# A helical minibinder against TrpG

The starting design is a 63-residue minibinder that lays two helices against the TrpG subunit of anthranilate phosphoribosyltransferase / anthranilate synthase component II from Campylobacterales. All structures and effects on binding described here are computed, not measured.

Target sequence: MILMIDNYDSFVFNIYQYILLSTNEEVKCVRNDEISVDEIKKLNPSKIILSPGPKHPKDSGVCLEILECAKNGELKMPILGVCLGHQAIALSFGASIKRLKSPKHGKTSQIKLIAPSAVLADMPGVFEVMRYHSLYVDDLPDELVASAYSMDDNIIMALEHKDLKIYGIQFHPESFFTPYGRKIIENFVNLKG

Starting design: DLNIEEYRVEIQMVINEIREKYEYIRDDATPEQDVRDSRKNIRILKKRLAELQRKLAAKIAAQ

Co-folded model of the target and the binder:
């Protein structure tokens, strides 16, 4: 089964639908304050998705505990973080969370792929994405690799861990204005893991 | 080339995105440029919604 942690995201239905379209596995969606990491270990999901959400990634509930367990080897399945979830990944590994000069709320950017990425496999080198964020990730530690940047404001748009199966995207794959968004979710959901 | 169920899901996803943009532009704190950008995106989404609804109706009629 695939587990999505809902960070109280108003768009959670649309991400959930893309996951359902990508697999025959059961998909369970649980809020970030309604499940413990011990319960997650018992469920033993094949994949975990950390949803978008409001506020700072330090307020992402169980997401930070999941990431701590992944760091220490207690959870080994692939993890994808979207928007807030991407920021929670970066924060957990010691990256900086900074505030954009000009917040992006319902705006598109072209992003450029600069390194191989499992979740962005088979993508064009440049494509359009929808953004809804005022915070961004910077100052990546050595164990995180940025795989894409926005071309207009040079913001990290995708990252992954060098060794662990942990992936982040800052943009919203569930938006109509992210034309490859379904393929990105499909790439993650179908990772071997 | 979608089946009936896939069209219904796509329609609901577009409706959800339209609803979110209306909620954003109704917030008094929303900047005027963001209101204009969101209204443009809503028009695009409404055209897509109408297209999907026509395709779904045609698919149902062809059964």
């Amino acid at each position: 089964m695939i587990l999505m942690i809902d960070n109280y995201d108003s768009f959670v239905f649309n991400i959930y639908q893309y996951i359902l379209l990508s697999t025959n596995e059961e998909v369970k969606c649980v809020r970030n304050d309604e499940i413990s990491v011990d319960e997650i270990k018992k469920l033993n999901p094949s994949k975990i998705i950390l949803s978008p959400g409001p506020k700072h990634p330090k307020d992402s509930g169980v997401c930070l505990e999941i990431l701590e367990c992944a760091k220490n080897g207690e959870l080994k399945m692939p993890i994808l973080g979207v928007c807030l979830g991407h920021q929670a990944i970066a924060l957990s590994f010691g990256a900086s969370i900074k505030r954009l000069k000009s917040p992006k709320h319902g705006k598109t950017s072209q992003i450029k792929l600069i390194a191989p990425s499992a979740v962005l496999a088979d993508m064009p080198g440049v494509f359009e994405v929808m953004r809804y964020h005022s915070l961004y990730v910077d100052d990546l530690p050595d164990e995180l690799v940025a795989s894409a940047y926005s071309m207009d404001d040079n913001i990290i748009m995708a990252l992954e861990h060098k060794d662990l199966k942990i992936y982040g995207i800052q943009f919203h794959p569930e938006s109509f204005f992210t034309p490859y968004g379904r393929k990105i979710i499909e790439n993650f959901v179908n990772l071997k893991g | 080339d979608l089946n009936i169920e896939e069209y219904r899901v796509e329609i609901q996803m577009v409706i959800n995105e339209i609803r979110e943009k209306y909620e954003y532009i109704r917030d008094d704190a929303t900047p005027e440029q963001d209101v204009r950008d969101s209204r443009k995106n809503i028009r695009i989404l409404k055209k897509r919604l109408a297209e999907l609804q026509r395709k779904l109706a045609a698919k149902i009629a062809a059964q």

On the binder's first helix, V9, Q12, M13 and N16 follow a target helix bearing F13, N14, Q17 and Y18, while binder E17 hydrogen-bonds to target S175 and the backbone of F176. On the second helix, N41, I44, L45 and R48 gather around target loop residues F176 and F177, and D34 and D37 form salt bridges with target K107.

## M13I

Incorporating M13I is predicted to boost affinity. Isoleucine keeps methionine's packing against target N14 and Y18 and the backbone hydrogen bond to N14, but gives up Q17. Nearby, binder E6 gains a salt bridge with target R182, and binder V9 reaches target L21. The shorter side chain may let the helix settle more closely. The change is carried forward.

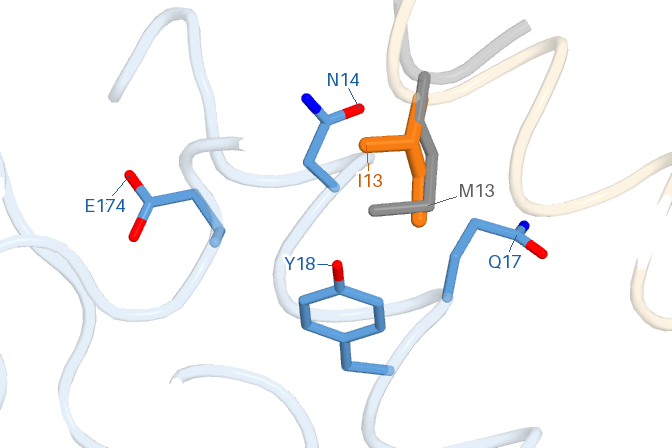
M13I beside target N14, Q17, Y18 and E174, with the old side chain gray, the new one orange and target residues blue. The close-ups each come from a single predicted structure, whose polar contacts are dashed; the text follows the consensus of the predictions, so the two can differ.

## E20S

E20S is computed to be roughly affinity-neutral. Serine loses glutamate's hydrogen bond to target S10 but still rests against F11, which suggests that the bond contributes little. The binder keeps E20.

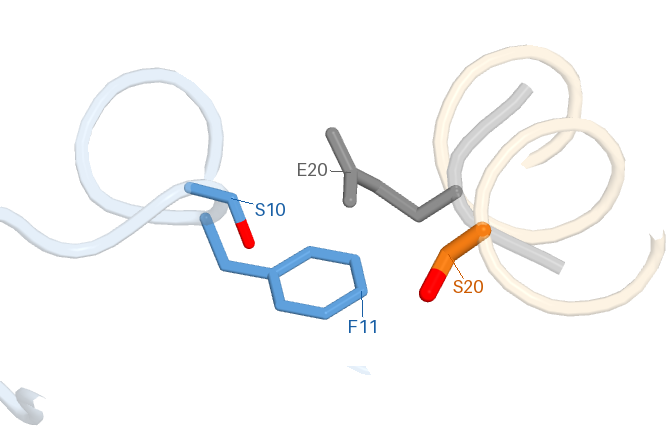
E20S with target S10 and F11.

## I13Y

Carrying I13Y, the binder is expected to interact far more weakly than the best design so far. Isoleucine fits against target N14 and Y18, whereas the mutant cannot be placed reliably on the target. A rigid aromatic ring is probably too bulky for a site that accepts methionine and isoleucine. I13 stays.

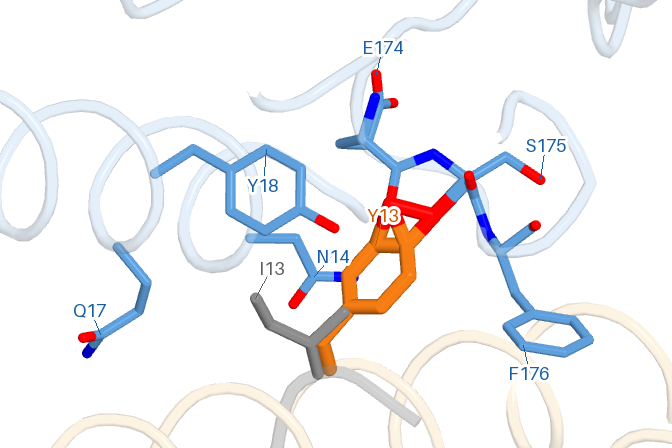
I13Y among target N14, Q17, Y18, E174, S175 and F176.

## D34K

For D34K, the prediction is much weaker affinity. The change replaces a salt-bridge partner of target K107 with another positive charge, and no dependable binding arrangement emerges. Repulsion is a likely cause, and the aspartate is retained.

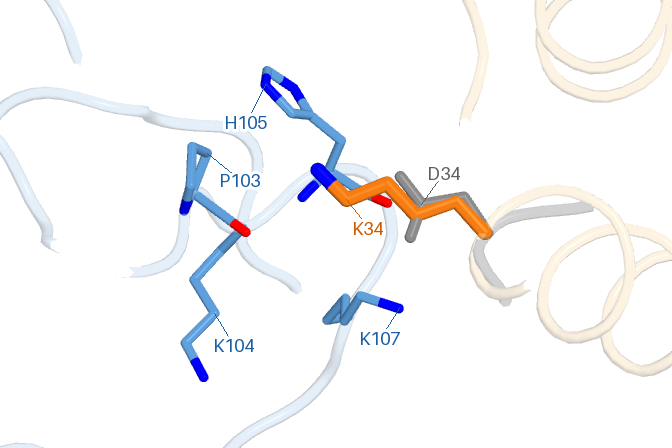
D34K, laid onto the earlier design's pose, near target P103, K104, H105 and K107.

## E5R/E23R

In this binder, E5R/E23R boosts predicted binding. Neither glutamate has a lasting contact with the target. Binder R5 now lies against target L21, plausibly using the hydrocarbon part of its side chain, while R23 only grazes target S10. Binder E6 also gains packing against target R182. The benefit cannot be assigned to either change alone, and both are carried forward.

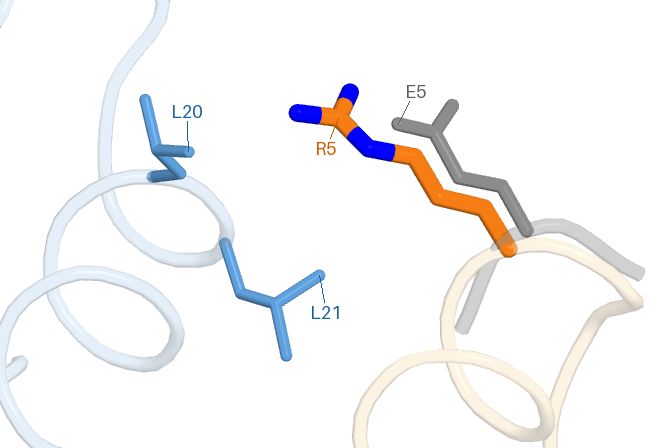
E5R with target L20 and L21.

## N16M

Incorporating N16M is expected to leave affinity about the same. Asparagine packs against target N14 and hydrogen-bonds to it, while methionine merely brushes S10, F11 and N14. These light contacts may offset the lost bond, or the bond may be worth little. The change is not adopted.

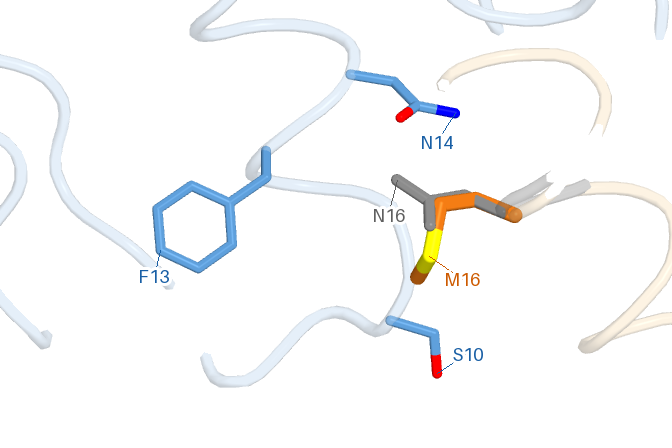
N16M beside target S10, F13 and N14.

## L2I/I13Y

The pair L2I/I13Y is modelled as strongly affinity-reducing. Beforehand, binder L2, in a loop, only skims target R182, and I13 packs against target N14 and Y18. The mutant has no trustworthy bound structure. Because I13Y alone is similarly damaging, tyrosine is the likely cause, and the effect of L2I remains unknown. Neither is kept.

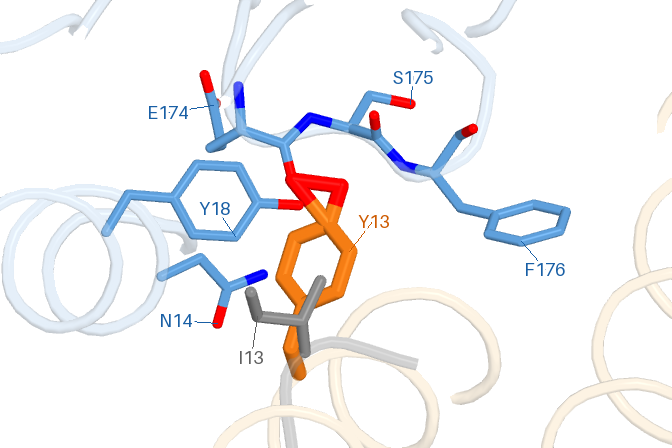
I13Y with target N14, Y18, E174, S175 and F176.

## K21L

Carrying K21L, the binder forms a predicted interaction about as strong as that of the best design so far. Lysine's hydrogen bond to target Y132 gives way to a faint contact with the same residue. The bond appears dispensable, but leucine supplies little in return, and lysine stays.

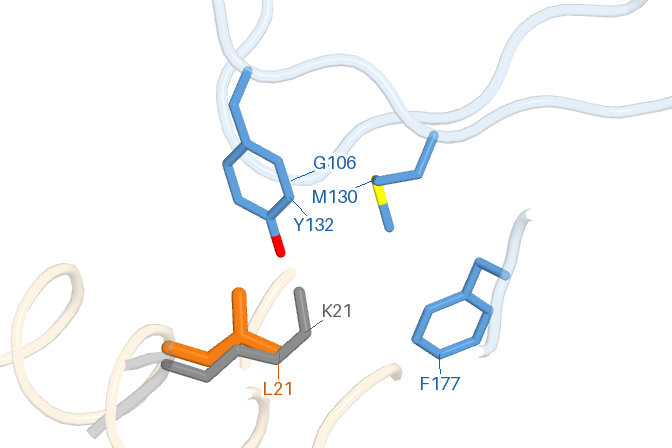
K21L near target G106, M130, Y132 and F177.

## E10P/E17W

E10P/E17W greatly weakens computed affinity. Binder E10 hydrogen-bonds to target Y18, and binder E17 bonds to target S175 and the F176 backbone while packing among F11, S175 and F177. The mutant finds no convincing position on the target. Proline can disrupt a helix, and bulky tryptophan cannot accept hydrogen bonds as a carboxylate does, so either change could be responsible. Both are set aside.

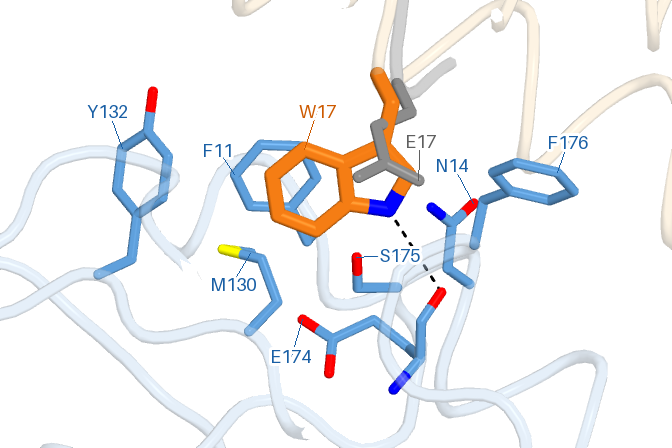
E17W among target F11, N14, M130, Y132, E174, S175 and F176.

## Q33E

In this binder, Q33E makes little difference to predicted binding. Glutamine, on the second helix, has no persistent target contact, and glutamate only just reaches target K107. With binder D34 and D37 already paired with that lysine, another acid may have little to add. Q33 is retained.

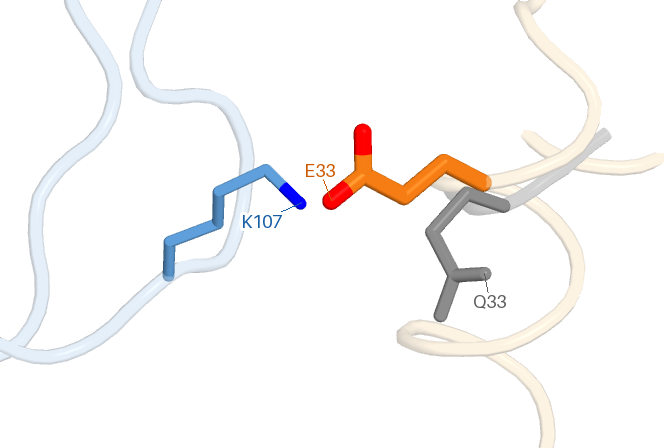
Q33E with target K107.

## K21F

Incorporating K21F is predicted to raise affinity. Phenylalanine gives up lysine's hydrogen bond to target Y132 and packs against G106 and F177. Binder E17 now bonds to Y132, while binder E20 loses its packing against target S10. The broad, flat ring seems to cover a surface that leucine at this position does not reach. The change is carried forward.

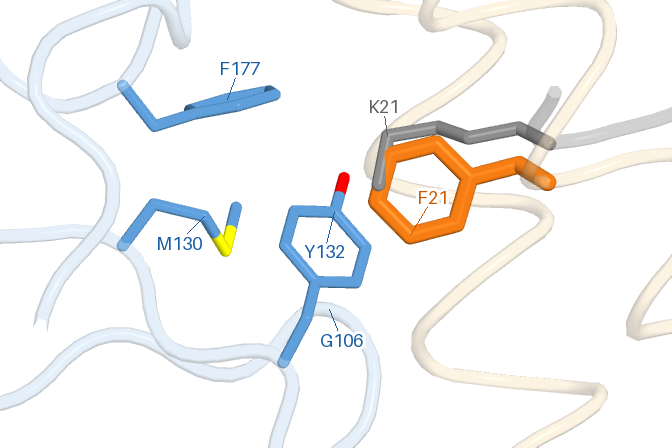
K21F beside target G106, M130, Y132 and F177.

## N16S

N16S is computed to be affinity-enhancing. Serine preserves the hydrogen bond to target N14, and new packing appears between binder V9 and target Y18 and between binder V14 and target F176, although binder E17 loses contact with target F177. Making the bond with a smaller side chain may let the helix sit closer, which methionine would not allow. This mutant becomes the best design so far.

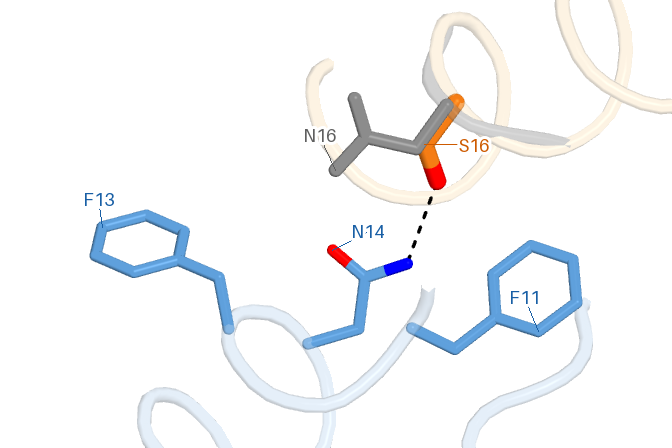
N16S with target F11, F13 and N14.

## R5K

With R5K, the modelled interaction roughly matches that of the best design so far. Lysine lies against target L21 as arginine does, suggesting that either long, positively charged side chain serves here. R5 stays.

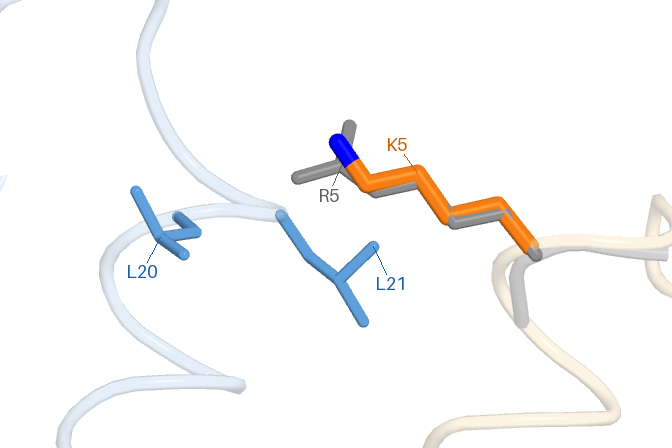
R5K near target L20 and L21.

## I13P/F21L

For I13P/F21L, the expectation is a large loss of affinity. Proline keeps isoleucine's contact with target N14 but loses Y18, and leucine meets target Y132 where phenylalanine met G106. Binder E17 regains target F177, but R5 and E6 lose their packing against target L21, and E6 against R182 as well. Proline may distort the first helix, while removing the ring probably forfeits its earlier benefit. Their shares cannot be separated, and neither is kept.

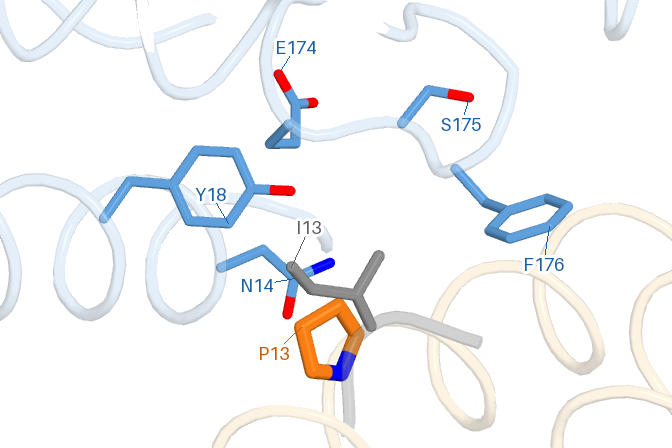
I13P among target N14, Y18, E174, S175 and F176.

## L45W

In this binder, L45W sharply reduces predicted binding. Tryptophan packs against target F176 and F177 just as leucine does, and binder I13 even gains contacts with target S175 and F176. The contacts do not explain the loss, although the larger ring may strain the fit. L45 is retained.

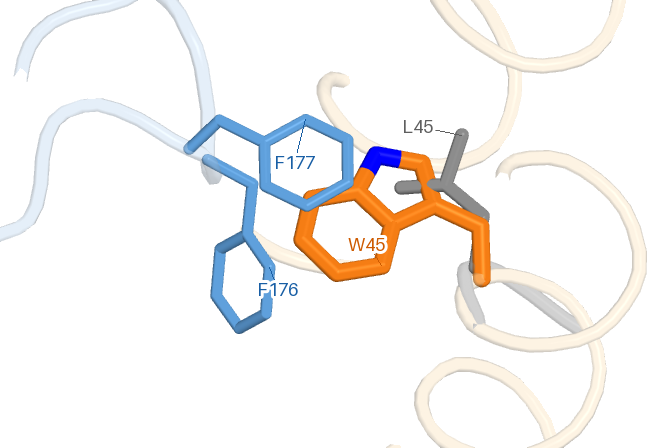
L45W with target F176 and F177.

## E6K

Incorporating E6K is expected to reduce affinity. Glutamate packs against target L21 and R182 and forms a salt bridge with the latter, whereas lysine puts a like charge beside that arginine. Binder E10 also loses its hydrogen bond to target Y18, and binder V14 its contact with target F176. Repulsion probably shifts this end of the helix, and E6 stays.

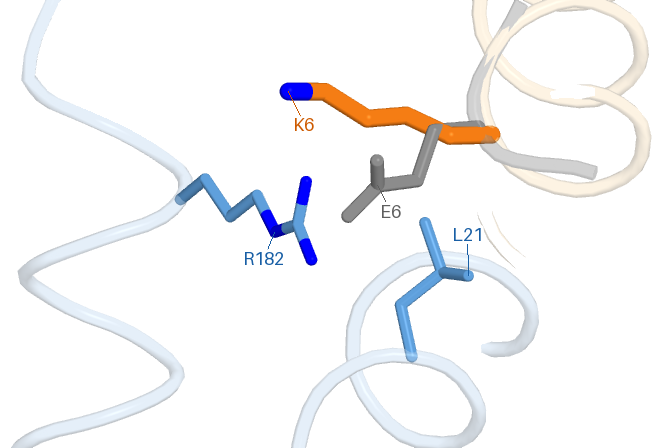
E6K beside target L21 and R182.

## The design with E5R/M13I/N16S/K21F/E23R

The best design overall carries E5R/M13I/N16S/K21F/E23R. It is predicted to bind far better than the starting design, and its interface is modelled with confidence.

Final sequence: DLNIREYRVEIQIVISEIREFYRYIRDDATPEQDVRDSRKNIRILKKRLAELQRKLAAKIAAQ

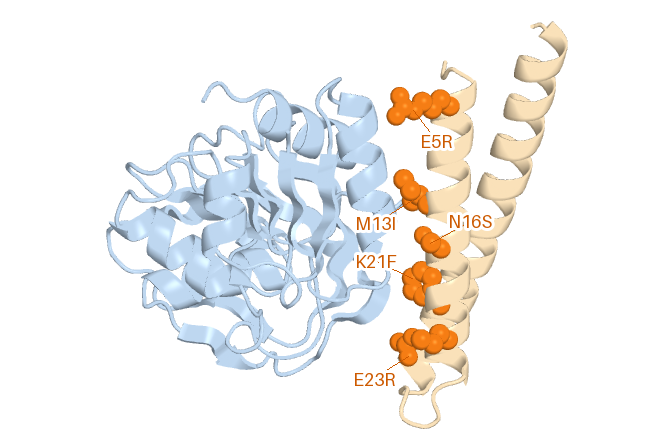
The whole final complex, with the target pale blue, the binder pale orange and the side chains that differ from the start as orange spheres.

## What this target wants from a binder

Along the binder's first helix, the predictions favor a compact hydrophobic residue at 13 against target N14 and Y18, a small hydrogen-bonding residue at 16, and an aromatic ring at 21 over target G106. Binder E17 sits among them, bonding to target Y132, S175 and the F176 backbone. On the second helix, N41, I44, L45 and R48 enclose target F176 and F177, with leucine preferred to tryptophan at 45.

The predictions also favor acids opposite the target's positive charges, with binder E6 facing R182 and binder D34 and D37 facing K107. Arginines at binder positions 5 and 23 help when introduced together, and lysine does about as well at 5. Positions 20 and 33 tolerate the changes tried.

The changes to avoid, by these predictions, are positive charges at binder positions 6 and 34 and bulky aromatics at 13 and 45. Prolines in the first helix and tryptophan at 17 are also suspect, although each appears only alongside another change.